# Stepwise substitutions in a nanobody designed against a WYL domain-containing protein

The target is a WYL domain-containing protein from Domibacillus enclensis.

Target sequence: MDFLLKASLEQQMPIEIMYLSERNVISRRTISVIRMDHQYIHAYCFTRKQKRTFKRGNILSAAKIKQRKGAQYA

Starting nanobody, numbered sequentially along the chain: EVQLVESGGGLVQPGGSLRLSCAASGSTISDNAMAWYRQAPGKGRELVAGIISEDLIYYADSVKGRFTISRDNAKNTLYLQMNSLRPEDTAVYYCAFFDEDDEYDDVDQYWGQGTLVTVSS

In silico complex, binder last:
């Protein structure tokens, strides 16, 4: 996971994450990492169309984005 | 409206296996976050396993290597294969479906009725 977060930061690459909310609910978020520290990921969230702060410990999984419309979500 | 029906629970000895099923209706499941949660008596509900896609899967540390989440998009059904079951896995297991609204900061939640798994000698 840290590899994809760093790659997103360095290459301005969008990634998908599975994020666990404070209410114990999972969601898909598409983000581009702007800045990161040991506790938090500061990112542009394409899903919510705004900048968001994510707890690193609540990012349950991450993956590269598959191509749309000529290739299905995997 | 999304409806979820769990099945496959029961009584099993330690070390046994069960496969839980969650049949969904009212929406296709292929692009939505789905998960299995469980709630033991006197405890809060905990996330057991989650799936968004083949590349976005999560397991709680307590079940890694023993449980496998999967889904069959053609049958619109989520599964949990539970192997090497232990007494501490005893709980009501719930299937959850999360529908995200692109325009809001909110997630619509849909839950099944639960299926009881009891692991006991």
């Amino acid at each position: 996971m840290d590899f994809l977060l760093k790659a997103s930061l360095e290459q301005q690459m969008p990634i998908e994450i599975m994020y666990l909310s404070e209410r114990n609910v999972i969601s898909r978020r598409t983000i581009s990492v702007i800045r990161m520290d040991h506790q938090y990921i500061h990112a542009y969230c394409f899903t919510r169309k705004q900048k968001r702060t994510f707890k690193r410990g609540n990012i349950l999984s991450a993956a590269k984005i598959k191509q749309r419309k000529g290739a299905q979500y995997a | 409206e999304v409806q979820l029906v769990e099945s496959g629970g029961g009584l099993v000895q330690p070390g046994g296996s069960l496969r839980l099923s969650c049949a969904a209706s009212g929406s296709t499941i292929s692009d939505n976050a789905m998960a299995w949660y469980r709630q033991a008596p006197g405890k809060g509900r905990e996330l057991v396993a989650g799936i968004i896609s083949e590349d976005l899967i999560y397991y709680a540390d307590s079940v890694k290597g023993r449980f496998t989440i999967s889904r069959d998009n053609a049958k619109n059904t989520l599964y949990l294969q539970m192997n090497s079951l232990r007494p501490e896995d005893t709980a009501v297991y719930y299937c959850a479906f999360f529908d995200e609204d692109d325009e809001y900061d909110d997630v619509d939640q849909y839950w099944g009725q639960g299926t009881l798994v009891t692991v006991s000698s």

All structures and effects on binding are computed predictions and have not been tested experimentally.

Step 1. If the binder undergoes G50D, S53K and D55E, all in CDR2, its complex with the target is predicted to form far less readily. Beforehand, binder G50 grazes target M18 and I26, and binder D55 forms a salt bridge with target K66. The variant cannot be placed reliably, so the cause is uncertain, although a carboxylate at position 50 may sit poorly beside those nonpolar side chains. The starting design is kept.

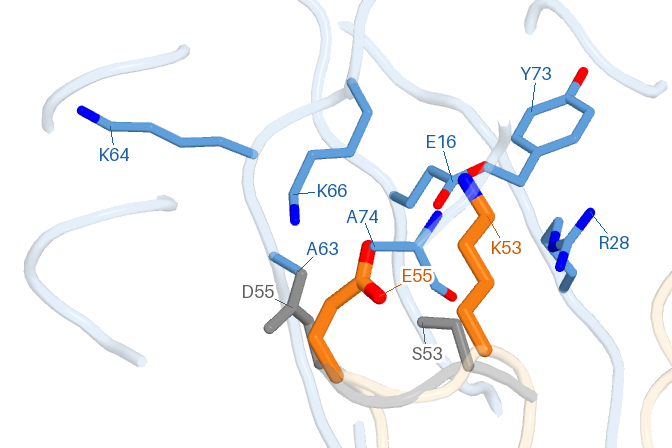
D55E and S53K, laid onto the starting pose near target E16, R28 and K66, with old side chains gray, new ones orange and target residues blue. The close-ups each come from a single predicted structure, whose polar contacts are dashed; the text counts only contacts that most of the models share.

Step 2. Combining Y58A in CDR2 with D102Y and Q109E in CDR3 yields a binder predicted to grip the target more firmly than the starting design. Alanine 58 keeps the tyrosine's contacts with target M18 and L60, and residue 109 goes from brushing target V25 to resting against it. Binder Y102 makes no consistent contact, and binder E100 stops packing against target R28. No single substitution can be credited, and all three carry forward in the best design so far.

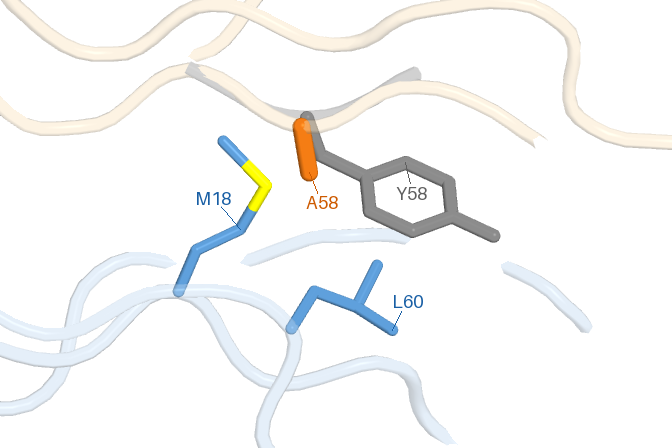
Y58A beside target M18 and L60.

Step 3. Introducing D31Y in CDR1 with F98V and D106L in CDR3 is expected to lower binding. Binder F98 lies across target V25 and I26, whereas valine reaches only V25, which suggests that it is too small to cover this hydrophobic stretch of strand. Residue 31 keeps its backbone hydrogen bond to target R28. Binder Y102 gains a hydrogen bond to the R28 backbone, but binder A58 loses target M18. The step 2 design is retained.

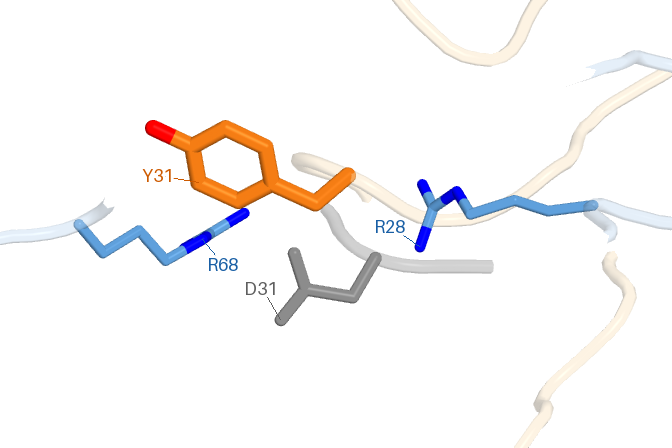
D31Y beside target R28 and R68.

Step 4. Taken together, D55S and the CDR3 substitutions Y104F and D106N appear roughly neutral for predicted binding. Serine 55 gives up the salt bridge to target K66 and only skims target S61, A62 and A63, while binder E100 loses its hydrogen bond to the target R28 backbone. Positions 104 and 106 have no regular partner before or after. Both lost interactions seem dispensable here, perhaps because water can satisfy the same polar groups. The variant is not adopted.

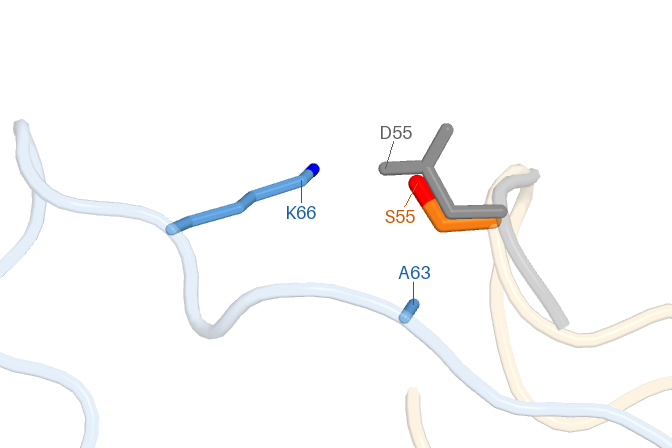
D55S with target A63 and K66.

Step 5. With D31G, D55Y and E109I, the complex is predicted to form less readily than with the best design so far. Glycine 31 preserves the backbone hydrogen bond to target R28, and isoleucine 109 still meets target V25. Tyrosine 55 trades the salt bridge to target K66 for glancing contacts, but losing that bridge is tolerated in step 4. The contacts therefore leave the decline unexplained, and the substitutions are dropped.

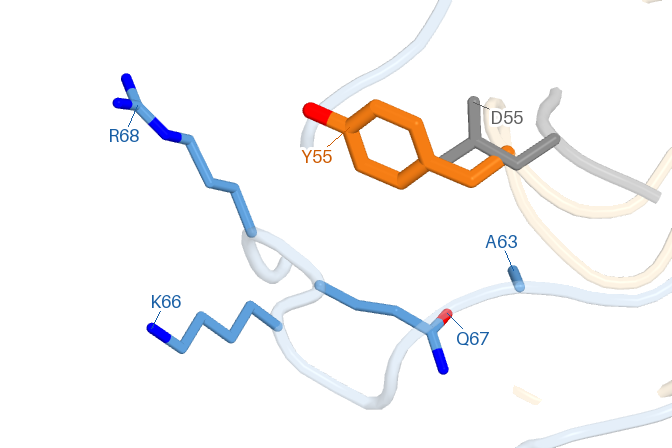
D55Y near target A63, K66, Q67 and R68.

Step 6. Together, D55T, I57T and E100D yield a binder with a weaker modeled grip than the step 2 design, which stays in place. In CDR2, threonine 57 gains a backbone hydrogen bond to target S61, while threonine 55 forfeits the bridge to target K66. In CDR3, the shorter aspartate 100 loses the glutamate's packing against target S27 and its hydrogen bond to the R28 backbone. The combined losses may outweigh the new bond.

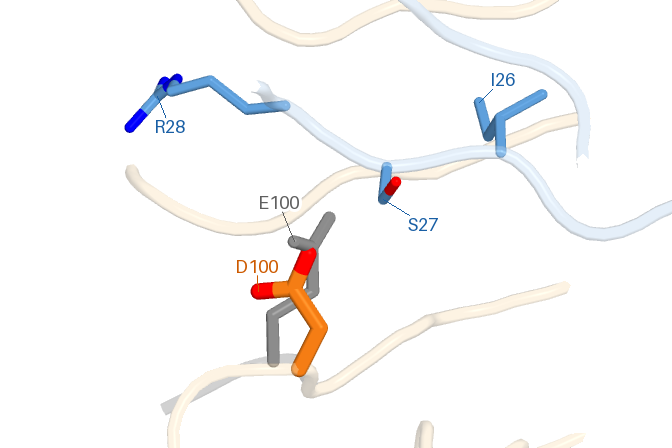
E100D alongside target I26, S27 and R28.

Step 7. Introducing A35L, F98K and Y104L is predicted to lower binding sharply. No dependable binding arrangement emerges, so only the earlier contacts offer clues. Lysine 98 puts a charge where phenylalanine covers the nonpolar target residues V25 and I26. Leucine 35, in CDR1, adds bulk where alanine already just reaches I26. Either could disturb this patch, and the set is discarded.

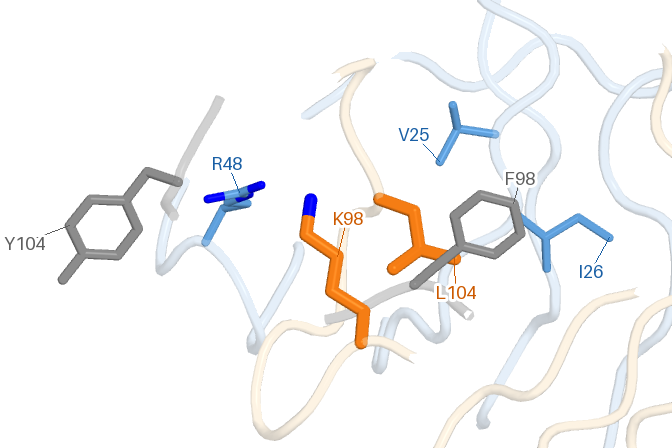
F98K and Y104L with target V25, I26 and R48.

Step 8. As a group, L56F, Y104H and V107I appear to disfavor binding in the model. Binder L56, in CDR2, nestles against target E16, I17, S61, A62 and A63. Phenylalanine keeps these partners and adds target M18, while isoleucine 107, in CDR3, settles against target V25. However, binder E100 loses its hold on target S27 and R28. Added hydrophobic contact need not mean a better overall fit, and the step 2 design stands.

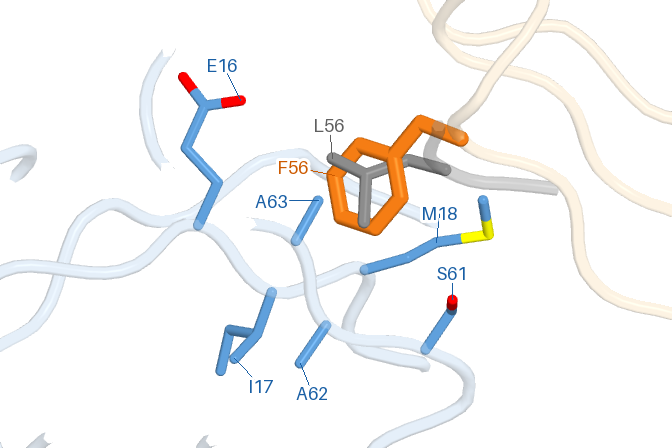
L56F among target E16 to M18 and S61 to A63.

Step 9. If the binder takes on A33P, E100D and V107I, its complex is predicted to form more readily. Proline 33, in CDR1, keeps the contact with target I26, adds S27 and may stiffen the loop. Aspartate 100 exchanges the contacts with target S27 and R28 for a salt bridge to target R48. The larger isoleucine 107 presses against target V25, which valine only grazes. E100D and V107I each occur in an unfavorable set earlier, so their value may depend on the accompanying changes. This variant becomes the best design so far.

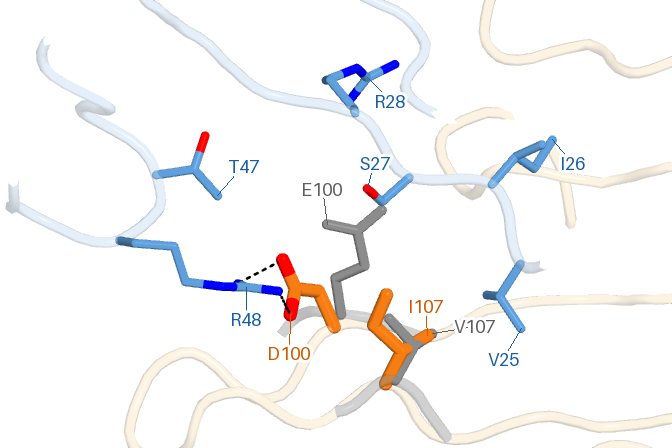
E100D and V107I near target V25 to R28, T47 and R48.

Step 10. Making E54I, L56W and D101E yields a binder expected to hold the target far less firmly than the step 9 design. Tryptophan 56 extends the leucine's contacts to target M18 and R28 and forms a hydrogen bond to target S61. Yet binder P33 loses target S27, and binder D100 loses its bridge to target R48. Neither I54 nor E101 of the binder engages the target. The bulky indole may shift the other loops out of position, and the variant is set aside.

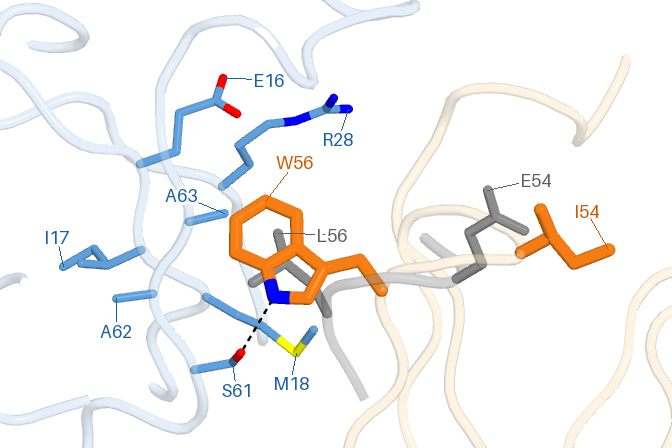
L56W and E54I with target E16 to M18, R28 and S61 to A63.

Step 11. Introducing A58Y, Y104H and D106T is predicted to leave binding essentially intact. The restored tyrosine 58 meets target M18 and L60 just as alanine does, suggesting that this site accepts very different sizes. Residue 104 still lacks a stable partner and residue 106 still skims target R48, while binder framework residue L47 loses contact with target I26. The step 9 design is kept.

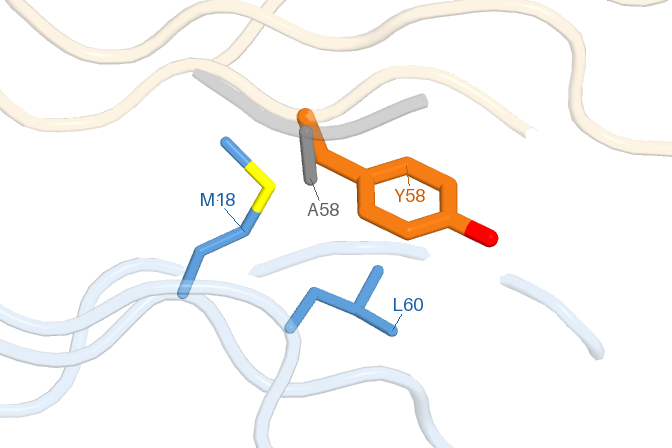
A58Y beside target M18 and L60.

Step 12. Taken as a set, A58Y, D99K and D108S appear binding-neutral in the prediction. Tyrosine 58 again rests on target M18 and L60. CDR3 positions 99 and 108 make no lasting target contact, which may explain why their charges can change. Binder D106 gains a salt bridge to target R23, while binder Y37 and L47 lose packing against target N24 and I26, respectively. These effects may cancel, and nothing is carried forward.

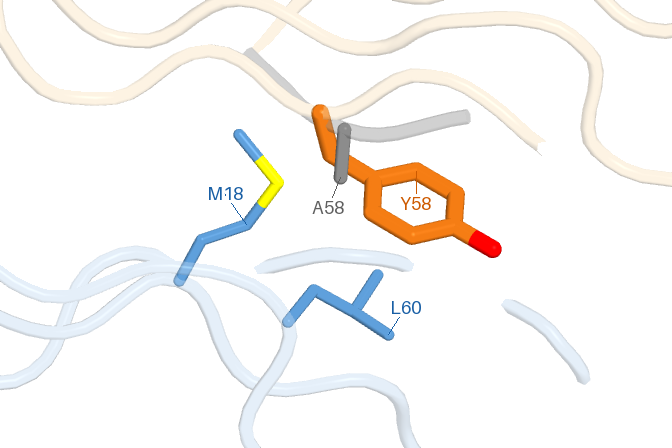
A58Y with target residues M18 and L60.

Step 13. After A58Y, D106T and D108S, the complex is expected to form about as readily as before. The contacts are likewise unchanged: binder residue 58 lies against target M18 and L60, residue 106 brushes target R48, and residue 108 has no steady partner. The acidic groups at 106 and 108 thus seem to contribute little. The step 9 design remains the best design so far.

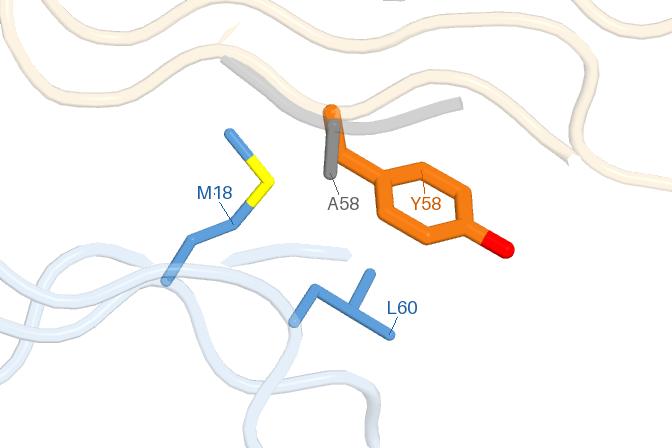
Target M18 and L60 next to A58Y.

Step 14. Combining D31F, F98Y and D100G yields a binder with a much weaker predicted grip. Glycine 100 has no side chain to pair with target R48, and residue 31 loses its backbone hydrogen bond to target R28. Tyrosine 98 still covers target V25 and I26, but binder P33, Y37 and I107 lose packing against target S27, N24 and V25, respectively. The interface appears to loosen along this whole strand, and the substitutions are rejected.

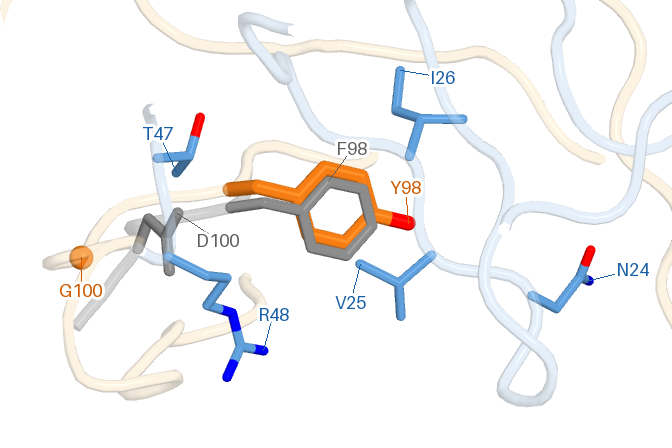
F98Y and D100G near target N24 to I26, T47 and R48.

Step 15. Introducing P33V, I52V and L56Y greatly lowers computed binding. All three replace packed side chains, including binder I52 in CDR2, which lies against target M18 and R28. The variant has no reliable placement, so its contacts are unknown. Shortening residue 52 while enlarging residue 56 and removing the proline plausibly spoils the match in shape. The step 9 design is retained.

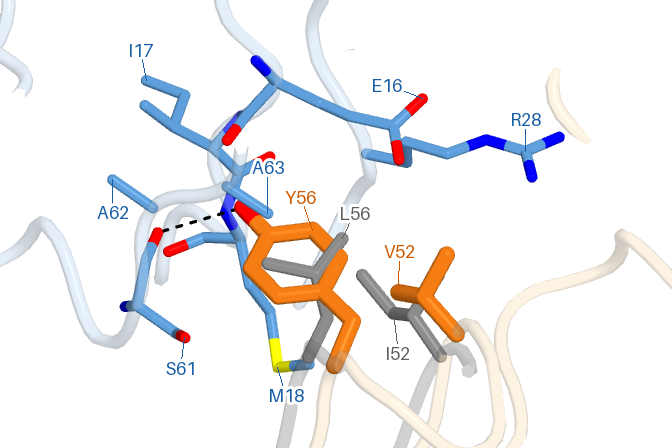
L56Y and I52V with target E16 to M18, R28 and S61 to A63.

Step 16. Taken together, P33A, L56F and A58Y appear to disfavor predicted binding strongly. Alanine 33 keeps target I26 but loses S27, and binder D31 loses its backbone hydrogen bond to target R28. Phenylalanine 56 gains target M18 and gives up A63, while tyrosine 58 keeps the alanine's partners. Because A58Y is tolerated in steps 11 to 13, the other two substitutions are the likelier causes. None is kept.

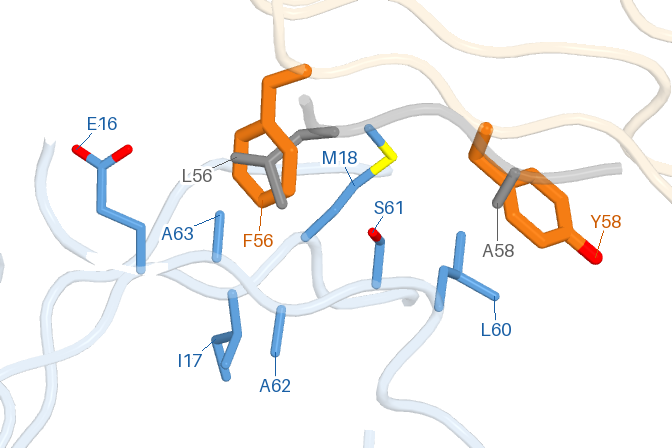
L56F and A58Y among target E16 to M18 and L60 to A63.

Step 17. If CDR2 undergoes E54R, L56F and A58L, the complex is predicted to form far less readily. Modeling gives no trustworthy arrangement from which to read new contacts. Binder E54 has no regular partner beforehand, whereas binder L56 and A58 sit along target L60 to A63. Enlarging both may crowd that strand, though the charge reversal at 54 could also matter. The best design so far is unchanged.

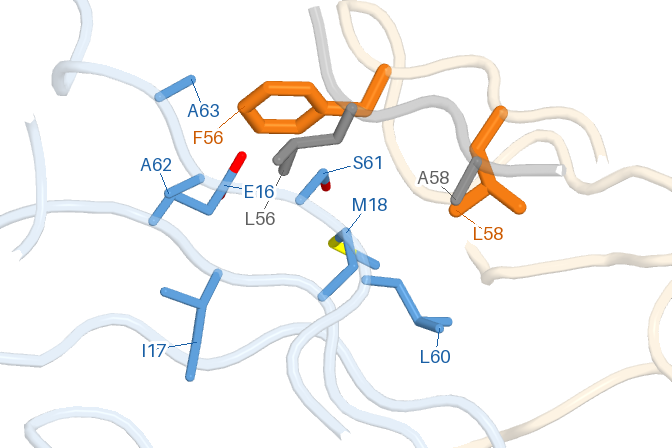
L56F and A58L with target E16 to M18 and L60 to A63.

Step 18. Together, S53G, D55S and L56F yield a binder predicted to grip less firmly than the step 9 design. Glycine 53 lightly touches target R28, and serine 55 loses the salt bridge to target K66. Phenylalanine 56 again adds target M18, while binder P33 loses target S27. As in steps 8, 10 and 16, a ring at 56 accompanies lost contact with S27, suggesting that it displaces the binder. The variant is not adopted.

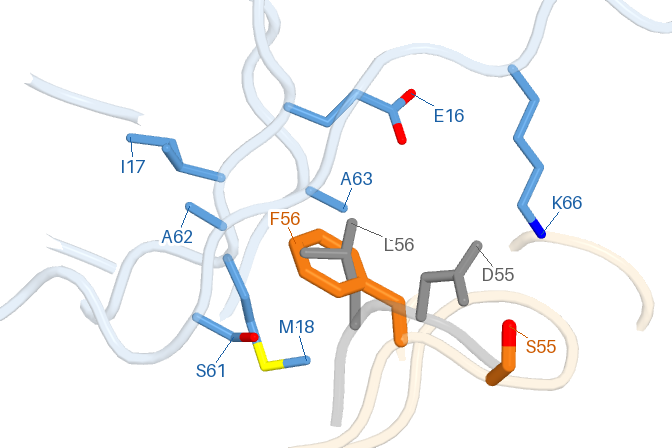
L56F and D55S near target E16 to M18, S61 to A63 and K66.

The best design overall comes from step 9. It carries A33P, Y58A, E100D, D102Y, V107I and Q109E, has a confidently modeled interface, and is predicted to bind far better than the starting design.

Final sequence: EVQLVESGGGLVQPGGSLRLSCAASGSTISDNPMAWYRQAPGKGRELVAGIISEDLIAYADSVKGRFTISRDNAKNTLYLQMNSLRPEDTAVYYCAFFDDDYEYDDIDEYWGQGTLVTVSS

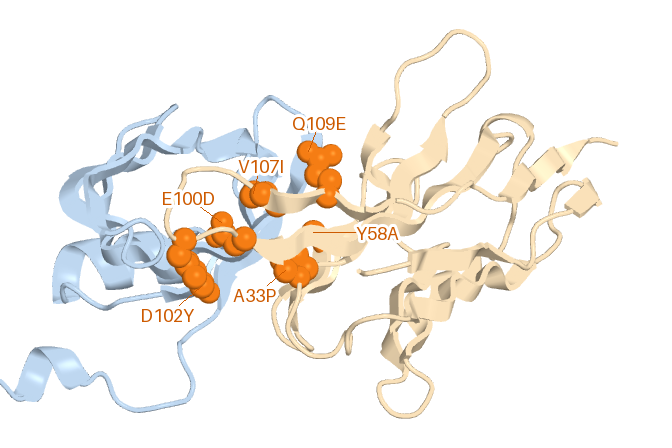
The final complex, with the target pale blue, the binder pale orange and side chains that differ from the start as orange spheres.

The predictions favor a binder that closely covers the target strand from N24 to R28. Binder F98, I107, L47 and P33 supply nonpolar surface around target V25 and I26, with binder E109 also against V25. Hydrogen bonds link binder Y37 and R45 to target N24, and the binder D31 backbone to target R28. Nearby, target R48 and R52 are matched by acidic side chains: binder D100 pairs with R48 and D105 with both, while binder Y102 rests on target T47. In CDR2, the favored side chains are aliphatic, with I52 against target M18 and R28, and L56 against target E16, I17 and S61 to A63.

The models accept alanine or tyrosine at binder position 58, serine at 55, and some changes at 99, 104, 106 and 108. They argue against an aromatic residue at 56, replacement of F98 or D31, and new charges beside target I26, although each is tested only alongside other substitutions. Overall, they favor side chains that fit without costing contacts elsewhere over larger ones that merely touch more of the target.